Designing a minibinder against a DUF2441 domain-containing protein

The surface that the binder covered on this DUF2441 domain-containing protein from Enterobacterales combined a largely nonpolar helical patch with surrounding loops that offered charged side chains and exposed backbone. The starting design, a 77-residue minibinder, met it with its second and third helices and neighboring loops. None of these binders was made or assayed; all structures and binding effects were computed.

Target: MTAREFKFYHADRLGTLSESMQVSEQGELSRFGLFYTPAFNIPNPIDNLEGAARREYLLEVIRQQKFPNQPSRLSCMFGANSILEAECFAKSIVPTPKGSVRIFEIYASSFVTLDSTWLDYRMDDMPTKINYYEQYWWAGISNSAPTVGERKPPTLEVLMRLPVRTGNIVSVVDLI

Starting binder: MSKEEFIEAVREIAKEYGLSEEEFEKLLDVLLSMLSGEDGKLNVDKFSDEFLKKFLDSLKEILEKMKSDGSASFLKN

Predicted structure:
Amino acid sequence: MTAREFKFYHADRLGTLSESMQVSEQGELSRFGLFYTPAFNIPNPIDNLEGAARREYLLEVIRQQKFPNQPSRLSCMFGANSILEAECFAKSIVPTPKGSVRIFEIYASSFVTLDSTWLDYRMDDMPTKINYYEQYWWAGISNSAPTVGERKPPTLEVLMRLPVRTGNIVSVVDLI
Amino acid sequence: MSKEEFIEAVREIAKEYGLSEEEFEKLLDVLLSMLSGEDGKLNVDKFSDEFLKKFLDSLKEILEKMKSDGSASFLKN
């Protein structure tokens, strides 16, 4: 009996995927993890990284310390539950991707669903940021009245453990 | 290393691996988003030349591995 597969949708930001391929870990890392982890070789990464690399570093430190049974973002493919949600993600990418972004069907056997809104609150207060990242790993739904910042609705993302299979391209989002 | 020098180094790497202009621009956008501050600006003064050179070497290694194991369709040619 084969493991049950579930269908999700992925916005191929880098344009590296093709239909009907298997996507596997390399050295326990996804493509996302392969591209991000070289930045972590800076001395004192929490102090010296910025932006997305700093966020990913801090998320992984918290996961390893407090949530070791959750899959690492650096080892997963990200997905959405619908084509529309994947298209919305593609339109929200900053900086806006040049050209088009293809939306793929992805078949996965193992995954978790987490609320990425916890990661998008802007604040300088490190204890609050850590608390919000812990809520993400706890799989909490974002608070409609957060401690700091404006209320934001949940945005669910799927972390799919590798390997996964791509299916068809089901949409193309044309961006400039 | 200036921002312009970093961008040109990434462009040279992309040429080496046969990336189209669109593929280069997508790669560059991801790399800049990793290293840019919350204001969206790459502050090259924060990063040493040694760090940036090692970062670029790692990018080449990633592209080489993806090409050799066939894990990226645009690198198979």
């Amino acid at each position: 009996m084969t493991a049950r597969e579930f269908k999700f949708y992925h916005a191929d930001r880098l344009g590296t995927l093709s239909e009907s391929m298997q996507v596997s870990e390399q050295g326990e890392l996804s493509r996302f993890g392969l591209f991000y982890t070289p930045a972590f070789n800076i001395p004192n990464p929490i102090d010296n990284l910025e932006g997305a690399a700093r966020r990913e570093y801090l998320l992984e430190v918290i996961r390893q310390q407090k949530f070791p049974n959750q899959p690492s973002r650096l080892s997963c493919m990200f997905g959405a539950n619908s084509i529309l949600e994947a298209e919305c993600f593609a339109k929200s990418i900053v900086p806006t991707p040049k050209g088009s972004v293809r939306i793929f069907e992805i078949y996965a056997s193992s995954f978790v669903t987490l609320d990425s809104t916890w990661l998008d609150y802007r604040m300088d207060d490190m204890p609050t940021k850590i608390n919000y990242y812990e809520q993400y790993w706890w799989a909490g739904i974002s608070n409609s009245a957060p401690t700091v910042g404006e209320r934001k609705p949940p945005t669910l993302e799927v972390l799919m453990r590798l390997p996964v299979r791509t299916g068809n391209i089901v949409s193309v989002v044309d961006l400039i | 290393m200036s921002k312009e020098e970093f961008i040109e180094a990434v462009r040279e790497i992309a040429k080496e691996y046969g990336l189209s202009e669109e593929e280069f621009e997508k790669l560059l956008d991801v790399l800049l988003s990793m290293l840019s501050g919350e204001d969206g600006k790459l502050n090259v003064d924060k990063f040493s030349d040694e760090f940036l050179k090692k970062f670029l070497d790692s990018l080449k290694e990633i592209l080489e591995k993806m090409k050799s194991d066939g894990s990226a369709s645009f690198l198979k040619n």

Each variant was built on the running best, initially the starting design, and compared with it. Substitutions always refer to the binder.

1. For K26→E + D29→E + K46→L, the computation gave much weaker binding. Binder K26 had hydrogen-bonded to the backbone of target S100, while D29 and K46 had formed salt bridges with target K98 and E50, respectively. No reliable binding geometry emerged. Reversing one lysine's charge and removing the other's probably cost polar contacts, although no single substitution could be blamed.

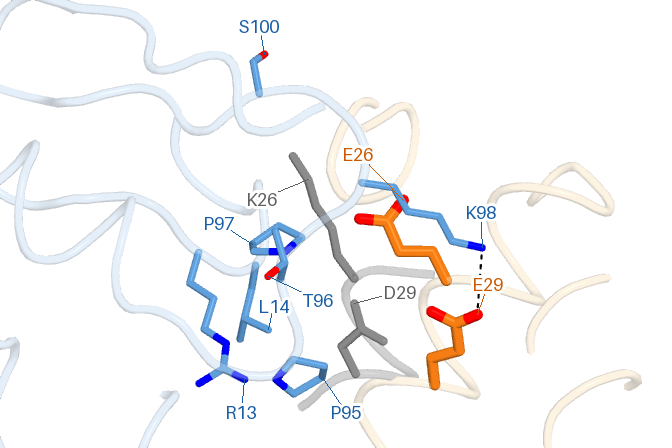
D29→E and K26→E near target P95, K98 and S100, with old side chains in gray, new ones in orange and target residues in blue. The close-ups each come from a single predicted structure, whose polar contacts are dashed; the discussion ignores those that don't recur across predictions.

2. Engineered into the running best, M66→V + S73→A greatly loosened predicted binding. Binder M66 had rested against target T16, R31 and F35, and S73 had paired backbone to backbone with T16. The variant could not be placed with confidence. Alanine retains the backbone groups for that pairing, so valine's shorter reach was a plausible cause.

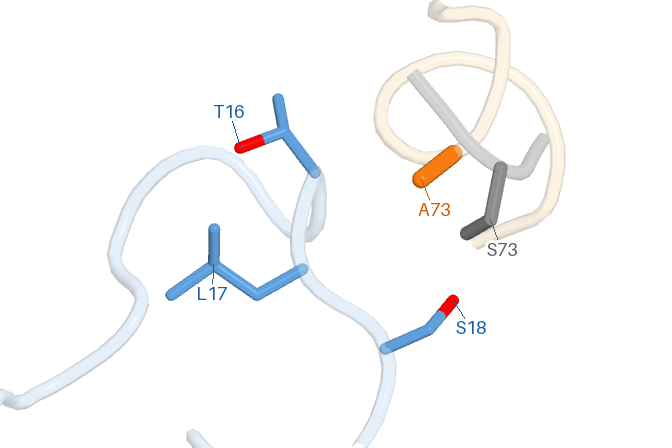
S73→A beside target T16, L17 and S18.

3. The K26→I + S71→E + F74→N substitutions severely compromised predicted affinity, leaving the binder's position uncertain. Isoleucine could not replace the side-chain hydrogen bond from binder K26 to target S100, and asparagine offered little of the nonpolar surface that F74 had laid over target G15 and T16. Binder S71 had bonded to target R31 through its backbone, making that change harder to interpret.

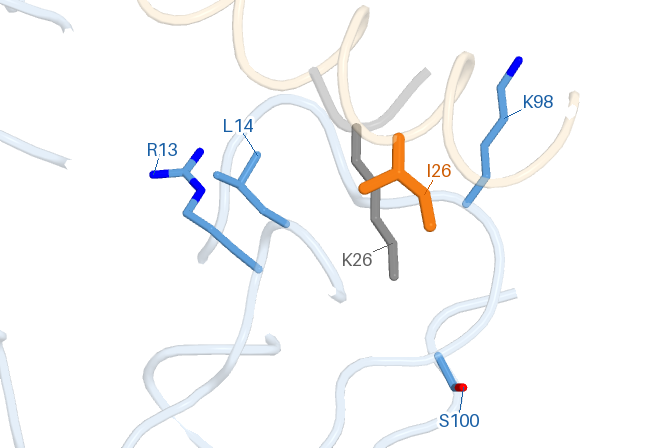
K26→I near target R13, L14, K98 and S100.

4. Binding was computed to be far weaker with D29→S + I62→L + K65→E, and no dependable complex resulted. Serine gave up the charge that had paired binder D29 with target K98. Leucine altered the branching where I62 had fitted against target L34 and F35, and glutamate reversed the charge beside target Q26. Any of these could have contributed.

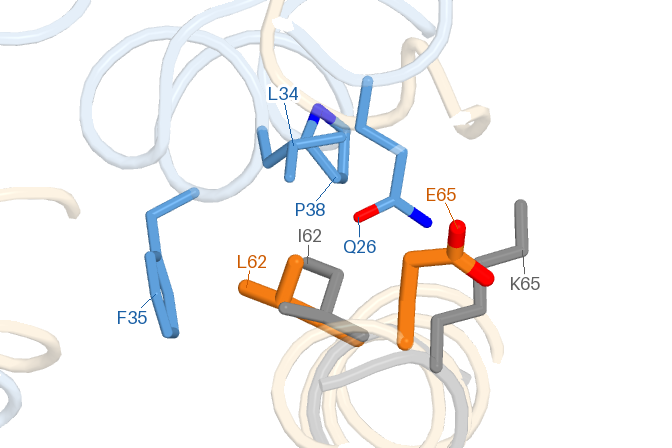
I62→L and K65→E near target Q26, L34 and F35, with the variant superimposed on the earlier design's pose.

5. Introduced into the running best, L27→W + V30→T + L35→M sharply loosened modelled binding. Binder V30 had nestled against target R13 and L14, whereas L27 had only grazed target L14 and F35, and L35 had just reached target A39. The binding mode became unclear. A hydroxyl at a nonpolar contact, or a bulky tryptophan nearby, may have disturbed the fit.

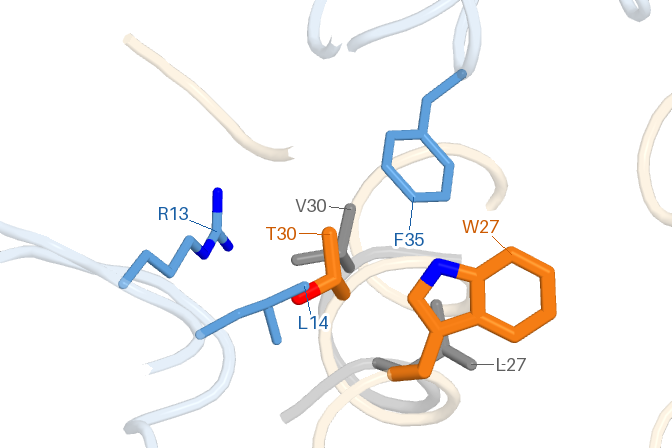
V30→T and L27→W beside target R13, L14 and F35.

6. The E25→L + S58→Y + K65→R substitutions cut predicted affinity heavily, with no trustworthy placement of the binder. The original residues had lain against target K98, P38 and Q26, respectively. Leucine removed a negative charge near K98, and tyrosine may have been too large for the space that serine occupied over P38.

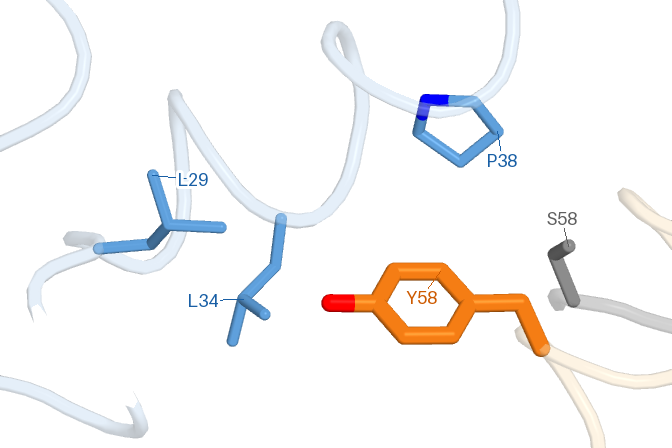
S58→Y near target L29, L34 and P38.

7. Calculations for F55→L + M66→F + A72→S indicated much weaker binding and settled on no clear arrangement. Binder F55 had covered target P38 and A39, while A72 had only brushed target T16 and R31. Leucine reduced the covering surface, and a rigid ring at position 66 perhaps could not follow the contour of target T16, R31 and F35 as methionine had.

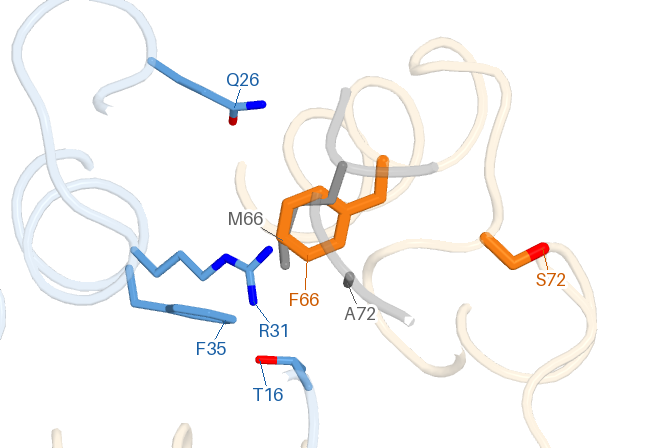
M66→F and A72→S near target T16, R31 and F35.

8. Built into the running best, K26→I + L35→I + K46→R greatly weakened predicted binding. Binder position 26 again lost its donor for the backbone of target S100. Arginine kept the positive charge facing target E50, and binder L35 had made little contact. The lost hydrogen bond was therefore a suspect, but the model was too uncertain to show new contacts.

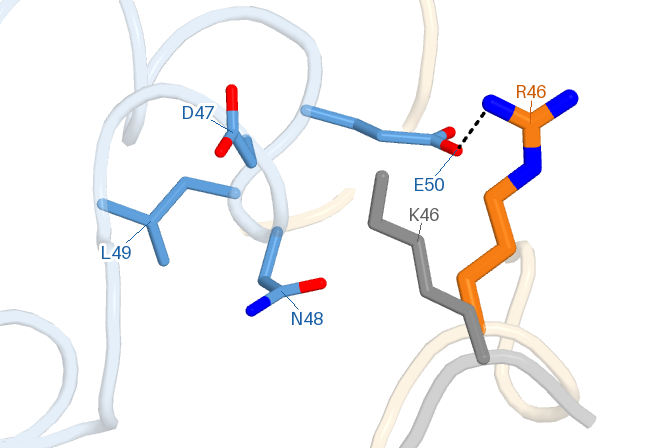
K46→R beside target D47, N48, L49 and E50.

9. The F51→E + S58→K + F74→Y substitutions badly compromised expected affinity and yielded no credible complex. Binder F51 had lain on target A39 and I42, and S58 on target P38. Placing charges against these nonpolar residues was probably costly. The hydroxyl added at binder position 74, near target G15 and T16, could not be judged separately.

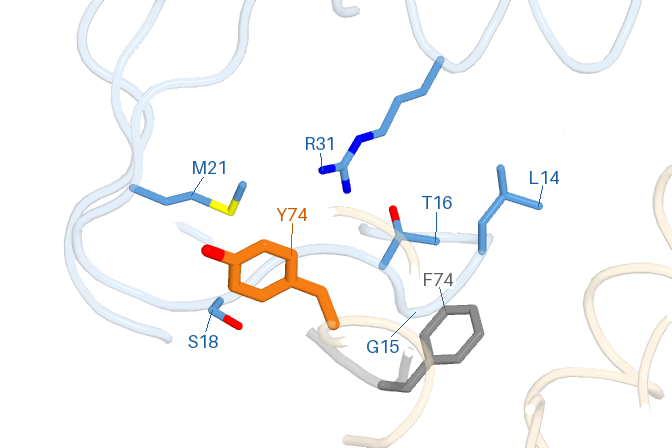
F74→Y near target L14, G15 and T16.

10. Computed binding was far weaker for K65→N + S71→Q, whose orientation on the target remained unresolved. Binder K65 had leaned on target Q26, and the backbone of S71 had hydrogen-bonded to target R31. Asparagine's short reach or glutamine's added bulk might have mattered, but these contacts offered no clear explanation for so large a loss.

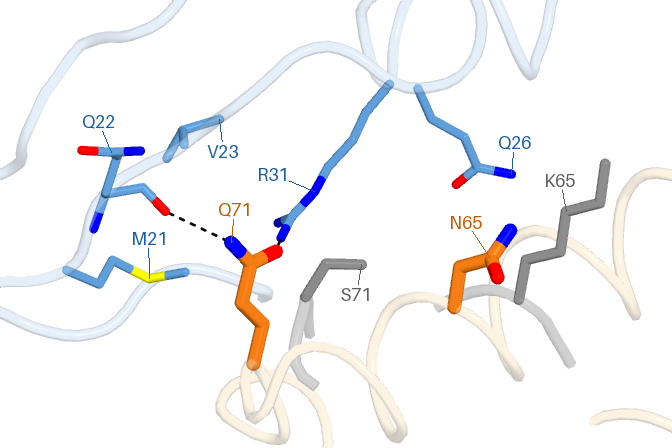
S71→Q and K65→N near target Q26 and R31.

11. Engineered into the running best, S33→E + F47→Y + K65→Q greatly tightened predicted binding. Binder S33 had only skimmed the target, but E33 formed a salt bridge with target R13 and a backbone-to-backbone hydrogen bond with A52. Binder Y47 kept phenylalanine's contact with target I42, reached L49 and hydrogen-bonded to the backbone of E50. Q65 made less contact with target Q26 than lysine had.

Elsewhere, binder S36 gained a backbone pairing with target G51 and binder D69 a hydrogen bond to Q26, while binder E22 lost its bond to S100. The new polar contacts probably drove the gain, though no substitution was isolated. All three were carried forward in the new running best.

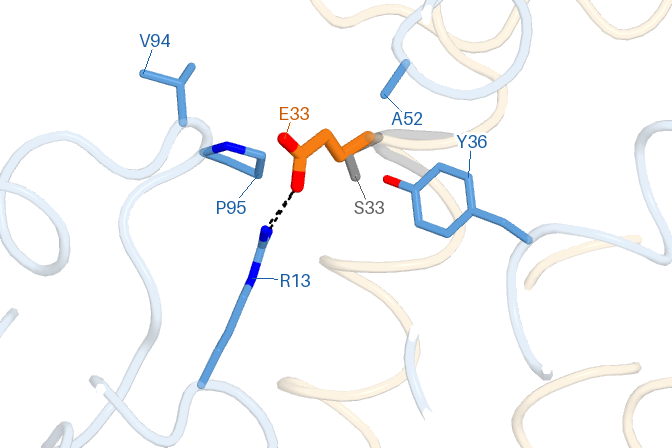
S33→E near target R13, A52, V94 and P95.

12. The D29→V + E33→I substitutions drastically lowered predicted affinity, and the binder lost its well-defined position. Binder D29 had rested on target P95, and isoleucine could not sustain the salt bridge from E33 to target R13. The loss of that pairing was a likely cause, and both new side chains were also β-branched, which helices tend to disfavor.

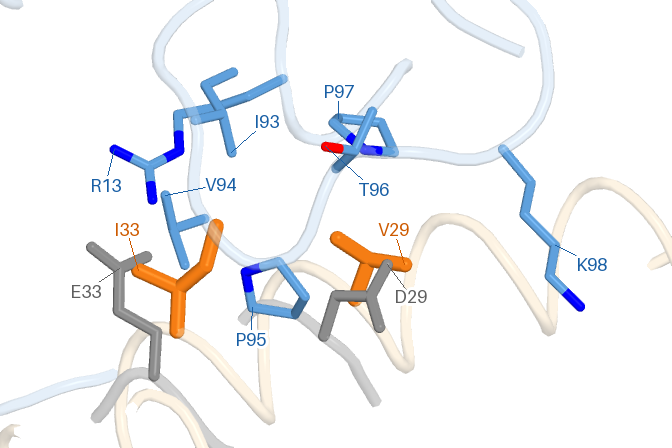
E33→I and D29→V near target R13, P95 and K98.

13. For E25→R + M34→L + D69→Q, the prediction was much weaker binding, without a convincing bound structure. Binder M34 had fitted among target F35, Y36 and A53, its backbone bonding to A52 and A53, and branched leucine may have upset that fit. Arginine brought a like charge toward target K98, while glutamine altered the binder residue that had hydrogen-bonded to target Q26.

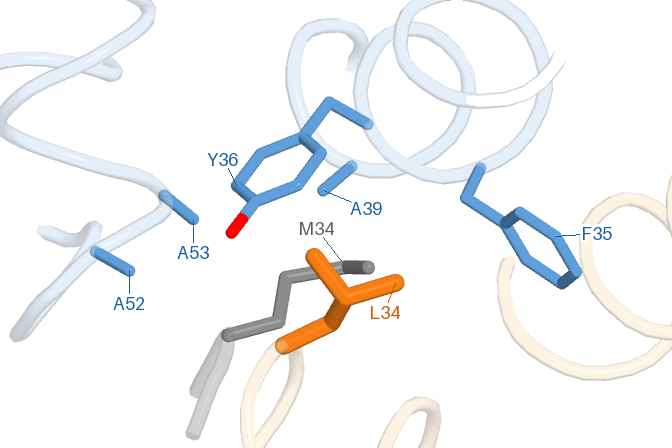
M34→L among target F35, Y36, A52 and A53.

14. Added to the running best, V30→M + F51→Y tightened modelled binding. The longer binder M30 kept valine's contacts with target R13 and L14 and extended to F35. Binder Y51 still covered target A39 and I42, but also met N41 and hydrogen-bonded to the backbone of A39. Binder E22 regained its bond to S100 and contacted G99, and F74 reached target L14. Both substitutions seemed to extend existing packing, and they were retained together in the new running best.

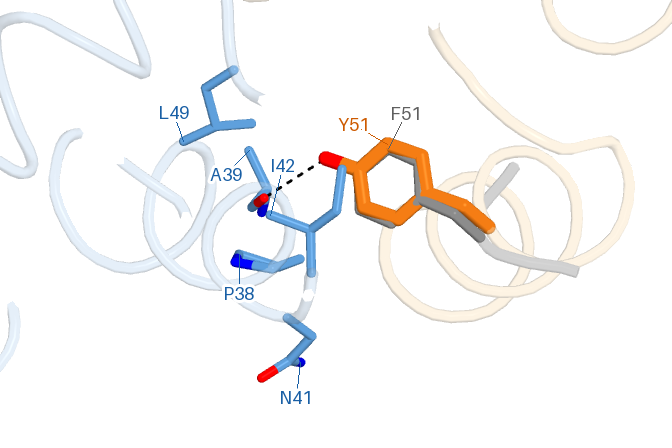
F51→Y beside target A39, N41 and I42.

15. The K46→R + F55→W substitutions strongly compromised predicted affinity. Binder R46 kept the salt bridge with target E50, but its hydrogen bond moved from the backbone of D47 to that of N48, against which it no longer packed. Binder W55 remained on target P38 but lost A39. Although binder L27 gained contact with target F35, E22 lost G99 and S100, and E33 lost its backbone bond to A52. The larger side chains may have shifted the binder enough to disturb distant contacts.

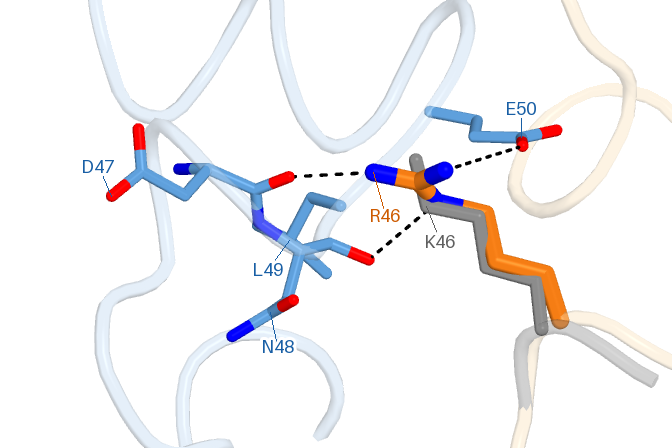
K46→R near target D47, N48 and E50.

16. Computation gave far weaker binding for Y51→R + F55→A, with no secure placement on the target. The two binder rings had together covered target P38, A39, N41 and I42. Arginine put a charge on this largely nonpolar patch and alanine removed most of a side chain, so lost packing was the likely explanation.

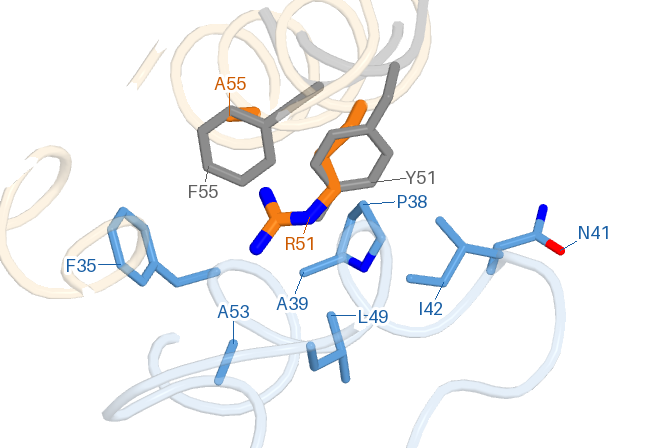
Y51→R and F55→A near target P38, A39, N41 and I42.

The best design overall was variant 14, carrying V30→M + S33→E + F47→Y + F51→Y + K65→Q. Its interface was modelled with confidence, and it was predicted to bind far better than the starting design.

Final binder: MSKEEFIEAVREIAKEYGLSEEEFEKLLDMLLEMLSGEDGKLNVDKYSDEYLKKFLDSLKEILEQMKSDGSASFLKN

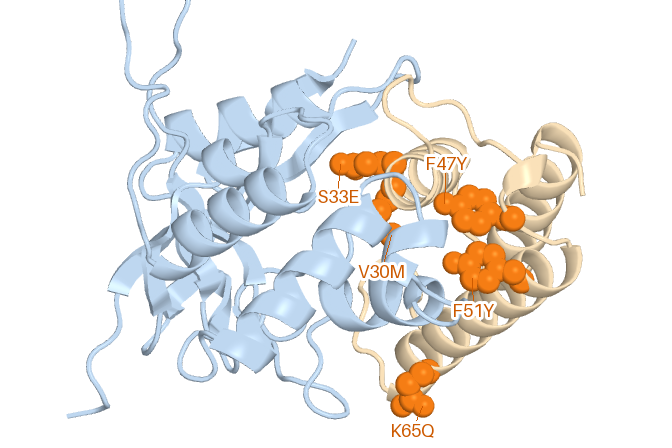
The final complex, with the target in pale blue, the binder in pale orange and side chains that differ from the start as orange spheres.

The predictions favored a nonpolar center, with flexible methionines at binder positions 30, 34 and 66, joined by L59 and I62, around target F35, and with F55 over target P38 and A39. They favored tyrosines at binder positions 47 and 51, which packed on target I42 while bonding to exposed backbone. Around this center, they favored an acid at binder position 33 for target R13, lysine at 46 for target E50 and lysine at 26 for the S100 backbone, along with backbone hydrogen bonds from binder S36, G37, S71 and S73. They disfavored charges on the nonpolar patch, removal of the charged anchors and resizing of binder F55 or M66. Because every variant combined substitutions, these preferences remained inferences for any single position.